Researcher: The target is a bacterial integron gene cassette protein: MTPERFNEIVGEIKDRFGVESEFEEEIEDIPEGKLSGIIFVTPVGKMKLEFSRTPSVVDSKTIYSKLQGSAGDTEYTYDLDDIKYSMKAYKDENGEWIEVEKTGLF

The starting nanobody, numbered sequentially along its chain, is: QVQLVESGGGLVQAGGSLRLSCAASGSTFKLRYMGWYRQAPGKERELVAAIDSSGGSPYYADSVKGRFTISRDNAKNTVYLQMNSLKPEDTAVYYCAAGVNLLDAIYWGQGTQVTVSS

Modelled complex:
Amino acid sequence: MTPERFNEIVGEIKDRFGVESEFEEEIEDIPEGKLSGIIFVTPVGKMKLEFSRTPSVVDSKTIYSKLQGSAGDTEYTYDLDDIKYSMKAYKDENGEWIEVEKTGLF
Amino acid sequence: QVQLVESGGGLVQAGGSLRLSCAASGSTFKLRYMGWYRQAPGKERELVAAIDSSGGSPYYADSVKGRFTISRDNAKNTVYLQMNSLKPEDTAVYYCAAGVNLLDAIYWGQGTQVTVSS
Repeated sequence: MTPERFNEIVGEIKDRFGVESEFEEEIEDIPEGKLSGIIFVTPVGKMKLEFSRTPSVVDSKTIYSKLQGSAGDTEYTYDLDDIKYSMKAYKDENGEWIEVEKTGLF
Repeated sequence: QVQLVESGGGLVQAGGSLRLSCAASGSTFKLRYMGWYRQAPGKERELVAAIDSSGGSPYYADSVKGRFTISRDNAKNTVYLQMNSLKPEDTAVYYCAAGVNLLDAIYWGQGTQVTVSS
């Protein structure tokens, strides 16, 4: 999944269904991490499409914390030149977003 | 080509029940989604309920939640809408809808009238 392909899918959804809202958020504690997407209504339900952009982790180490017993915080080292992309689709059910299989959906 | 035929509409008293059926014919094994819309005079068409062939819980509009139940019989390529505790505001033409995916053509039935009298 590439940003270009995601933008193409979003464009087709806007043209066919319109969008109820768009969002873009920075991902906490991930440098240059971003979560974006759209909420839209289709003939088969209200849906959310999310696109994440995260740098690859190249190292990690555990920093112990008293607040979680012996399980401490994890500190990550990122490769900002190696970006991973992911797209997920959800349907609204009773105010909850339930992930759906995107294969054959788009 | 997919063709959708609705049935089960009619006149019913408030508090009553109806069961709508939508039979799909043609190349139906590729359908990812089936659902129901409704449109009352002077109002926009609204999604009522939908079901996904790949699994997951059905979708329901807030206005029908707890009163309507959508189900699918894959062997018959038929989707049903069980409508209970009907209210006058449920009066509308109900349309079956189906799709192979979200980016391809969406198939529509011709609609079936549901009228709920007080």

Modeller: All structures and binding outcomes here are computed predictions, not laboratory measurements.

Researcher: The first round makes N101S and L103F in the binder's CDR3 loop. The starting design has no reliable pose, so neither old residue has assignable contacts. Which is predicted to bind more strongly?

Modeller: The starting design, which remains the working design. The variant cannot be placed confidently either, so contacts offer no explanation.

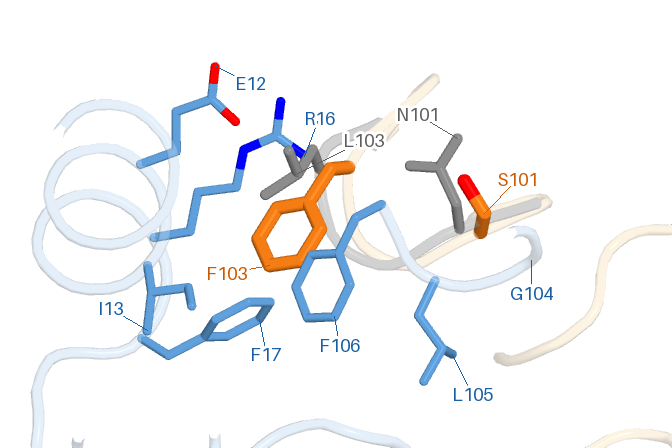
L103F and N101S are shown with old side chains gray, new ones orange, and target residues, including Arg16, Phe17 and Leu105, blue. Each close-up shows one of several predicted models, with close polar atoms joined by dashes; the text counts only contacts that most of the models share.

Researcher: Assume K30S and R32N in CDR1, D52L in CDR2 and N101S go into that unplaced design. Is binding predicted to drop?

Modeller: No, it is predicted to rise, and all four are kept. A pose emerges: Asn32 hydrogen-bonds to the backbone of target Gly104 and rests on target Leu105, whose backbone bonds to Ser101. Leu52 lies against target Val44 and Lys91, while Ser30 makes no lasting contact. Small polar groups plausibly suit the exposed backbone, and leucine the greasy valine, though no mutation is isolated.

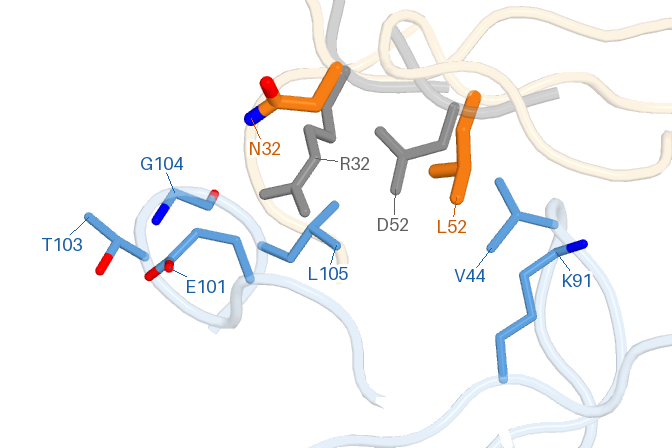
R32N and D52L are shown with target Val44, Lys91, Gly104 and Leu105.

Researcher: Binder Leu103 now sits against target Ile9 and Phe106, its backbone bonded to target Arg16. Should I expect L103V to boost binding?

Modeller: No, expect a steep decline, with no dependable pose. Valine is shorter and branches next to the backbone, so it probably cannot reach that hydrophobic patch.

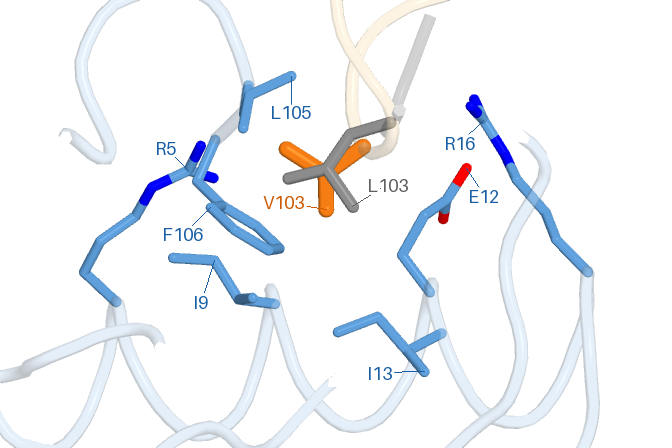
L103V is shown with target Ile9, Ile13, Arg16 and Phe106.

Researcher: Binder Tyr33 in CDR1 leans on target Pro43 and Val44, while Ser57 in CDR2 and Asp104 in CDR3 bond through their backbones to target Lys91 and Arg16, respectively. So if I introduce Y33L, S57Q and D104V, does binding go down?

Modeller: Yes, predicted binding drops sharply and the pose becomes uncertain. Losing the ring or disturbing either loop could be responsible.

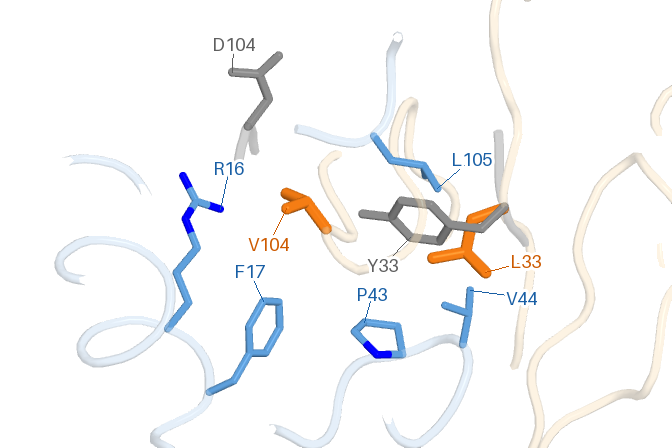
Y33L and D104V are overlaid on the earlier pose, beside target Arg16, Pro43 and Val44.

Researcher: Binder Tyr59 in CDR2 covers target Val44 and Gly45. In CDR3, Val100 grazes target Gly104 and Leu105, and Ser101 bonds to the latter's backbone. Do Y59Q, V100G and S101V leave the target bound more firmly?

Modeller: No, far less firmly in the prediction, with no settled placement. Together they remove an aromatic face and a bonding hydroxyl and add flexibility, any of which might hurt.

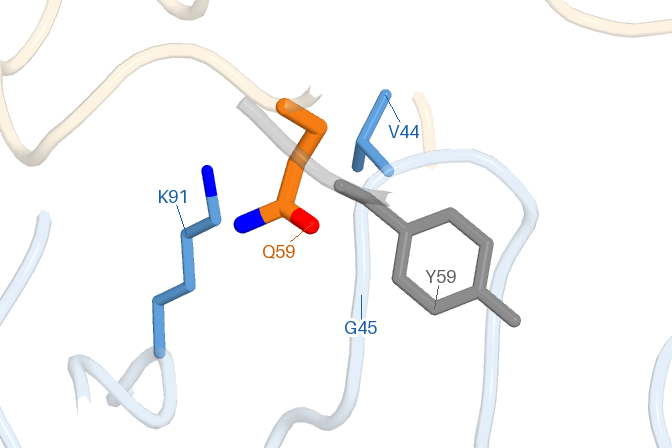
Y59Q is shown with target Val44, Gly45 and Lys91.

Researcher: Y33D alone replaces the ring lying on target Pro43 and Val44. Is that a stronger binder than the working design, or a weaker one?

Modeller: A much weaker one, as modelled, and its pose is unreliable. Aspartate probably pays to shed water beside nonpolar residues that offer its charge no partner.

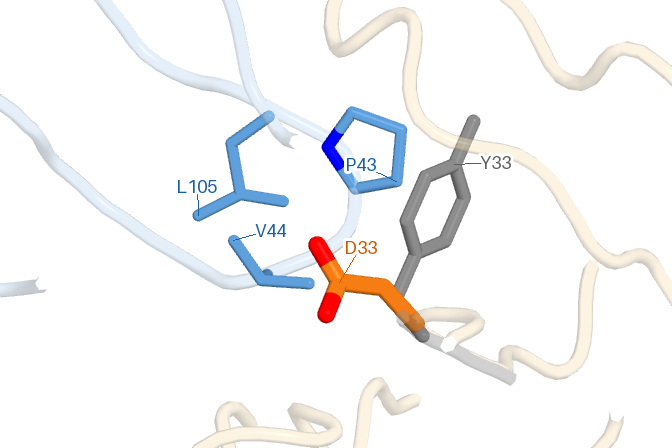
Y33D is overlaid on the earlier pose, beside target Pro43, Val44 and Leu105.

Researcher: L103W enlarges the side chain touching target Ile9 and Phe106. How does it rank against the working design?

Modeller: The working design is predicted to bind far more strongly, and the variant has no clear pose. Since valine also fares badly, the site seems to have a size window, which tryptophan may exceed.

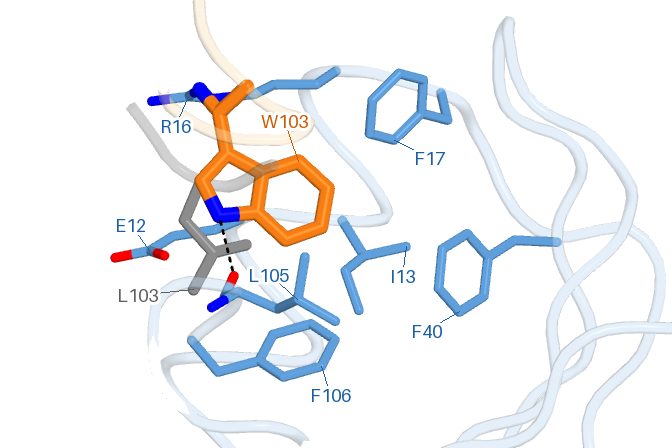
L103W is shown with target Ile13, Phe17, Phe40 and Phe106.

Researcher: Assume Y33I, S54A, V100D and D104S are introduced. Binder Tyr33 meets target Pro43 and Val44, and Ser54 in CDR2 has no steady partner. Binder Val100 skims target Gly104 and Leu105, and Asp104 bonds to target Arg16. Is binding predicted to drop?

Modeller: No, it is predicted to stay about level, so nothing is kept. Ile33 contacts target Val44, Ala54 brushes target Glu101, Asp100 brushes target Gly104, and Ser104 retains the backbone bond. Binder position 33 apparently can do without a ring.

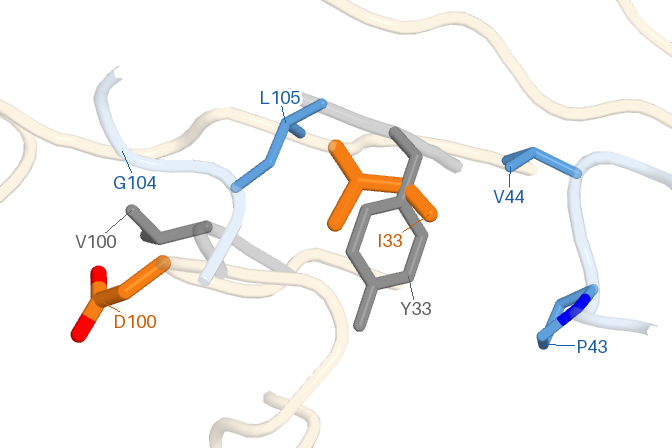
Y33I and V100D are shown with target Pro43, Val44, Gly104 and Leu105.

Researcher: Y33I and S54R replace that same tyrosine and the unengaged serine. Should I expect a boost?

Modeller: Yes, a boost is predicted, and both carry forward. Ile33 now rests on target Leu105, and Arg54 lightly touches target Glu101 and Thr103. Binder Leu102 gains target Met47, and Leu103 trades target Ile9 for Ile13. Those two shifts also occur in the previous round, so arginine near an acidic residue may be the difference, though it is not isolated.

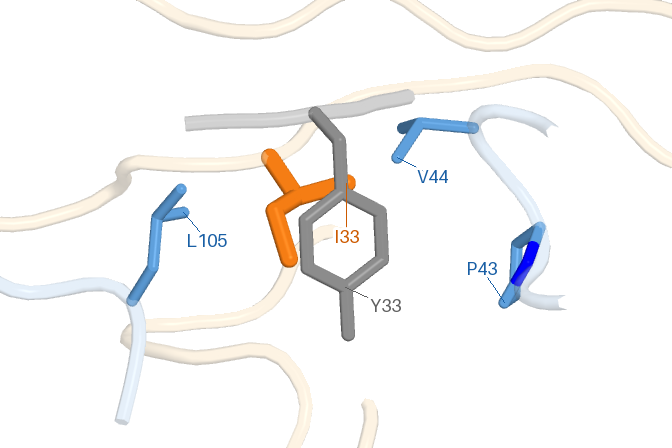
Y33I is shown with target Pro43, Val44 and Leu105.

Researcher: Binder Arg54 grazes target Glu101 and Thr103, binder Val100 grazes target Gly104, Asp104 bonds to target Arg16, and Ala105 in CDR3 lacks steady contact. So with R54A, V100R, D104S and A105P, does binding go down?

Modeller: Yes, it is predicted to drop. Arg100 and Ser104 preserve the old contacts and Pro105 brushes target Arg16, but Ala54 has no partner and binder Ala50 loses target Val44. Those losses may account for it.

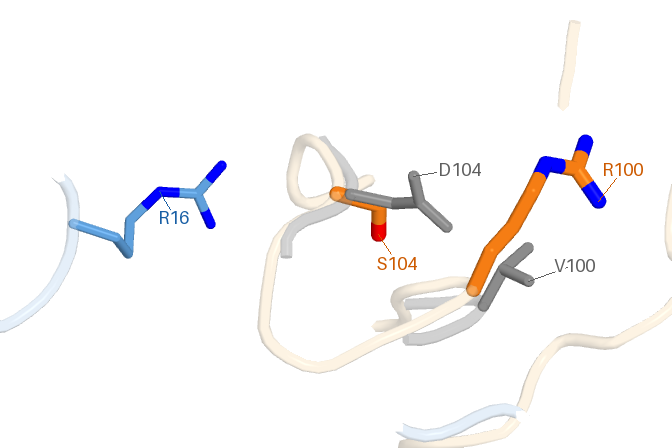
D104S and V100R are shown with target Arg16.

Researcher: Binder Asn32 bonds to target Gly104. In CDR2, Ala50 and Leu52 meet target Val44, Leu52 also meets target Leu105, and Gly56 skims target Lys91, Glu93 and Val100. Do N32E, A50R, L52Y and G56L hold the target more firmly?

Modeller: No, much less firmly by prediction, without a trustworthy pose. Every replacement is larger and two add charge, so crowding or buried charge is plausible.

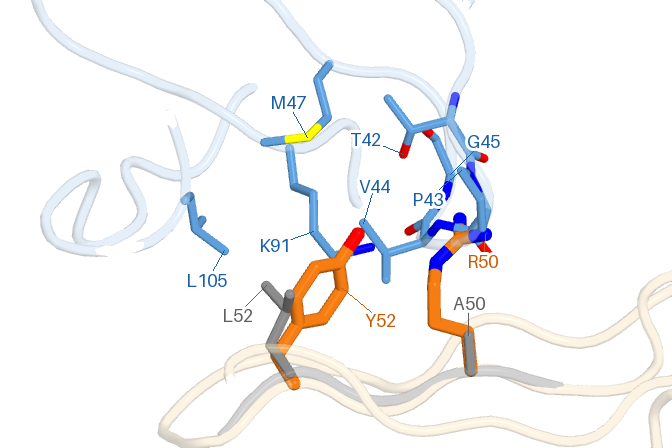
A50R and L52Y are overlaid on the earlier pose, beside target Val44, Lys91 and Leu105.

Researcher: F29S and L31I in CDR1 and S53V in CDR2 change residues without steady contacts, and V100E changes one just reaching target Gly104. Is the variant stronger or weaker?

Modeller: Weaker, as computed. The first three still make no lasting contact, and Glu100 still skims target Gly104. Binder Leu52 and Arg54 even gain contacts, so the interface does not explain the decline.

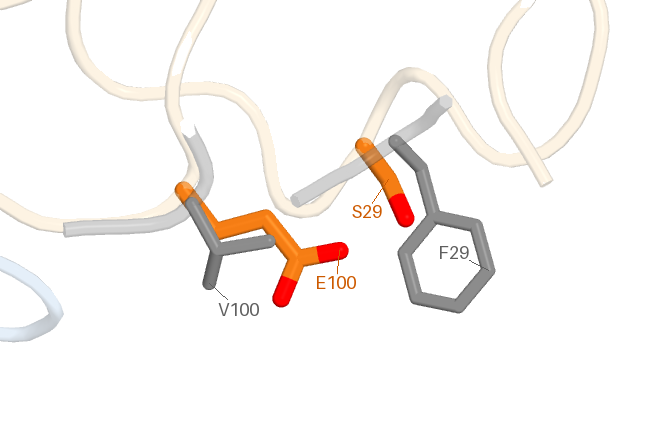
V100E and F29S are shown, with no target residue close enough to draw.

Researcher: Binder Leu102 in CDR3 nestles among target Phe17, Thr42, Met47 and Phe106, with backbone bonds to target Arg16 and Leu105. Asn32 holds target Gly104, and Tyr59 covers target Pro43 through Gly45. How does a variant with N32K, Y59M and L102Y rank?

Modeller: The working design is predicted to be far stronger, and the variant cannot be placed reliably. Tyrosine may overfill the leucine's hydrophobic niche, although the other mutations also alter contacting residues.

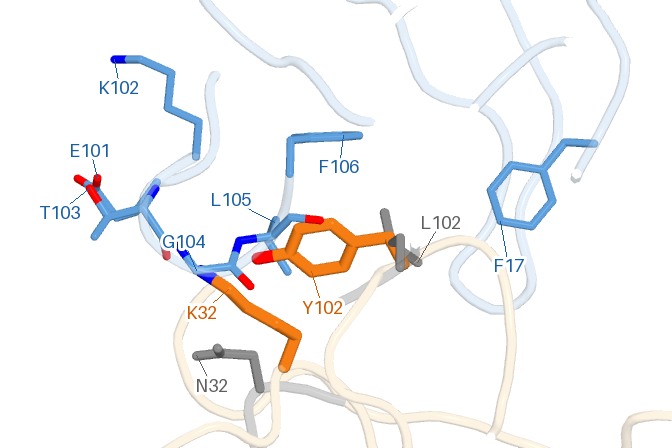
L102Y and N32K are overlaid on the earlier pose, beside target Phe17, Gly104 and Phe106.

Researcher: Assume L31I, R54A, V100E and D104S go in. Binder Leu31 is unengaged, Arg54 and Val100 skim the target loop from Glu101 to Gly104, and Asp104 bonds to target Arg16. Is binding predicted to drop?

Modeller: Yes, a drop is predicted. Ala54 loses the arginine's light contacts, while the other three behave as before. Both variants with R54A decline, hinting that arginine helps, but both also change binder positions 100 and 104.

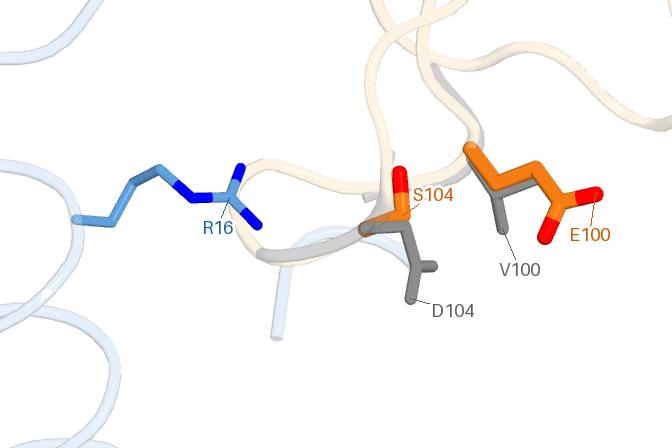
D104S and V100E are shown with target Arg16.

Researcher: Binder Gly99 in CDR3 has no regular contact with the target. Should I expect G99Q to boost binding?

Modeller: Yes, a boost is expected, and it joins the working design. Gln99 only brushes target Arg16 and Pro43, and binder Leu102 loses its bond to that arginine, so contacts explain little. Replacing a flexible glycine may steady the loop.

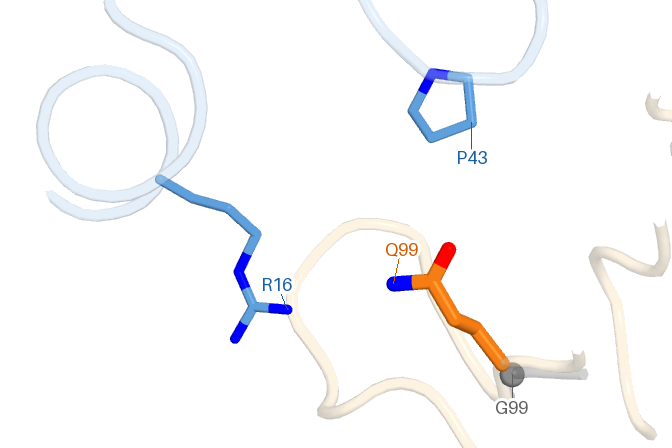
G99Q is shown with target Arg16 and Pro43.

Researcher: Binder Gln99 and Ala105 now graze target Arg16, the former also Pro43, and Asp104 bonds to the arginine. So if I introduce Q99Y, D104S and A105P, does binding go down?

Modeller: Yes, modelled binding falls a long way. Tyr99 grazes only target Pro43, yet Ser104 and Pro105 keep the old contacts and others appear elsewhere. These changes do not explain so large a loss.

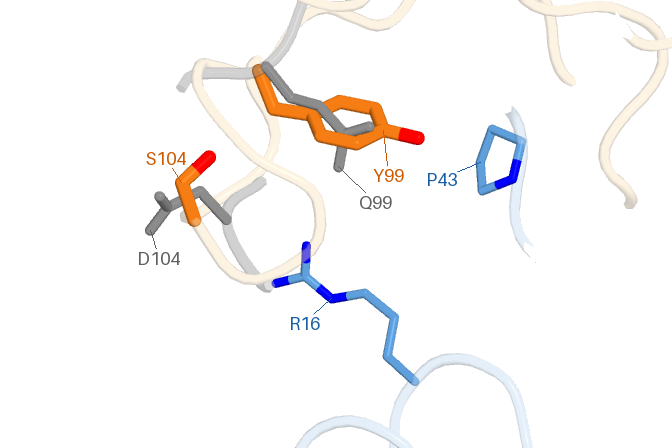
Q99Y and D104S are shown with target Arg16 and Pro43.

Researcher: Binder Gly55 in CDR2 has no stable partner, binder Val100 skims target Gly104, and Leu103 meets target Glu12, Ile13 and Phe106. Do G55S, V100E and L103F leave the target bound more firmly?

Modeller: Yes, more firmly in the prediction, and all three are kept. Phe103 adds packing against target Ile9, Arg16 and Phe17. Ser55 touches target Val100 and bonds to the backbone of target Glu101, while binder Glu100 stays peripheral. These gains plausibly outweigh lost contacts at binder Leu52, Ser57 and Asp104, though credit is shared. L103F accompanies a decline in the first round, so its value may depend on the surrounding interface.

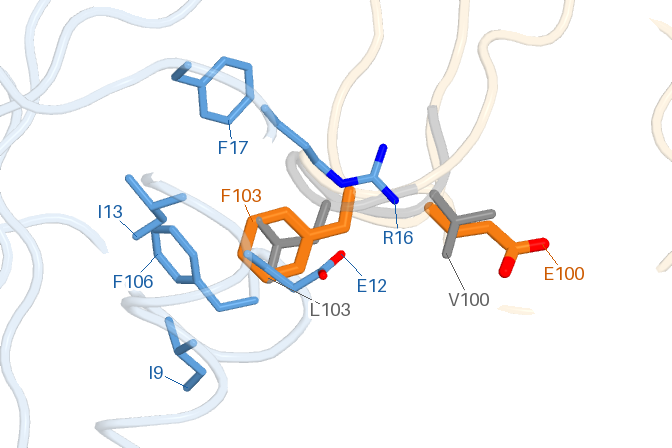
L103F and V100E are shown with target Ile9, Ile13, Arg16, Phe17 and Phe106.

Researcher: Binder Ala105 now has no consistent contact. Does A105P alone make a stronger binder or a weaker one?

Modeller: Neither; predicted binding is about equivalent, and alanine stays. Pro105 is also unengaged, and the loop seems to tolerate its rigidity.

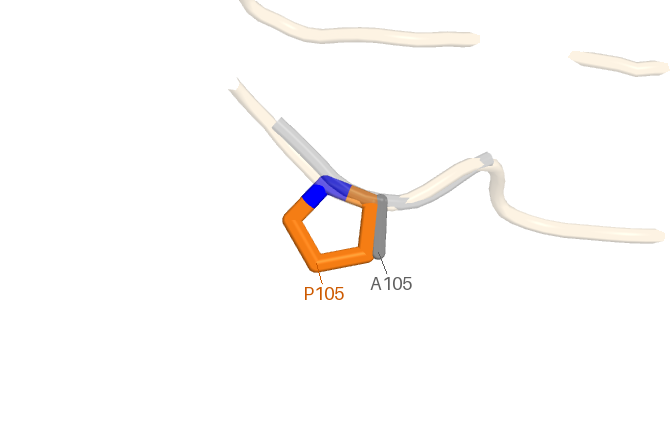
A105P is shown, with no target residue close enough to draw.

Researcher: Binder Phe29, Gln99 and Ala105 currently lack steady contacts, while Phe103 lies between the target's Ile9 to Phe17 helix and Phe106. Rank F29S, Q99A, F103L and A105G together against the working design.

Modeller: The working design is predicted to bind more strongly. Leu103 gives up packing against target Ile13, Arg16 and Phe17, Gly105 grazes that arginine, and Ser29 and Ala99 remain unengaged. A less filled patch is a likely contributor, though the other mutations may matter.

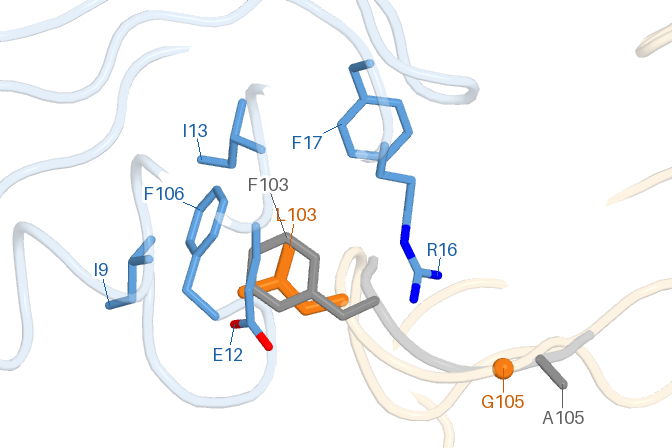
F103L and A105G are shown with target Ile9, Ile13, Arg16, Phe17 and Phe106.

Researcher: Which design is best overall?

Modeller: The one carrying K30S, R32N, Y33I, D52L, S54R, G55S, G99Q, V100E, N101S and L103F. It is predicted to bind far better than the start, with moderate confidence in its interface: QVQLVESGGGLVQAGGSLRLSCAASGSTFSLNIMGWYRQAPGKERELVAAILSRSGSPYYADSVKGRFTISRDNAKNTVYLQMNSLKPEDTAVYYCAAQESLFDAIYWGQGTQVTVSS

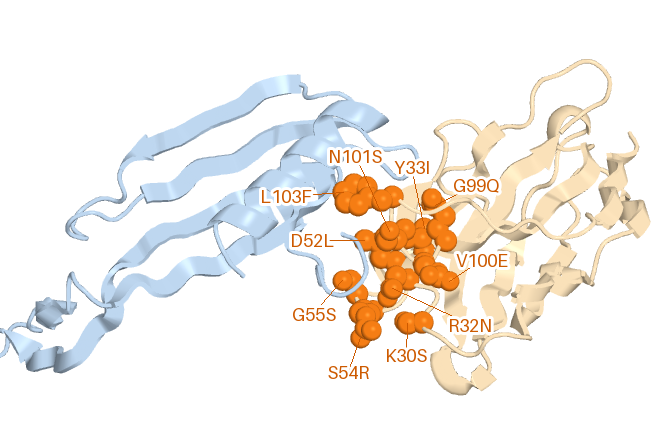
The final complex is shown with the target pale blue, the binder pale orange, and side chains that differ from the start as orange spheres.

Researcher: What does this target want from a binder?

Modeller: The predictions favor two closely fitted hydrophobic residues in CDR3. Leu102 sits among target Phe17, Thr42 and Phe106 and pairs backbones with target Leu105, while Phe103 lies along the target helix. Around them, binder Ile33 and Leu52 cover target Leu105, and small Ala50 and aromatic Tyr59 cover target Val44.

At the edges they favor polar side chains. Binder Asn32, Arg54 and Ser55 bond to the backbones of target Gly104, Thr103 and Glu101, respectively, Ser57 bonds to target Glu93, and small Ser101 fits against target Leu105. Glutamine is preferred to glycine at binder position 99, despite little contact.

They disfavor valine or tryptophan at binder position 103 and aspartate at 33. Less certainly, because those mutations come in groups, they argue against enlarging binder residues 32, 50, 52 and 102, replacing Tyr59, or trimming Arg54 to alanine.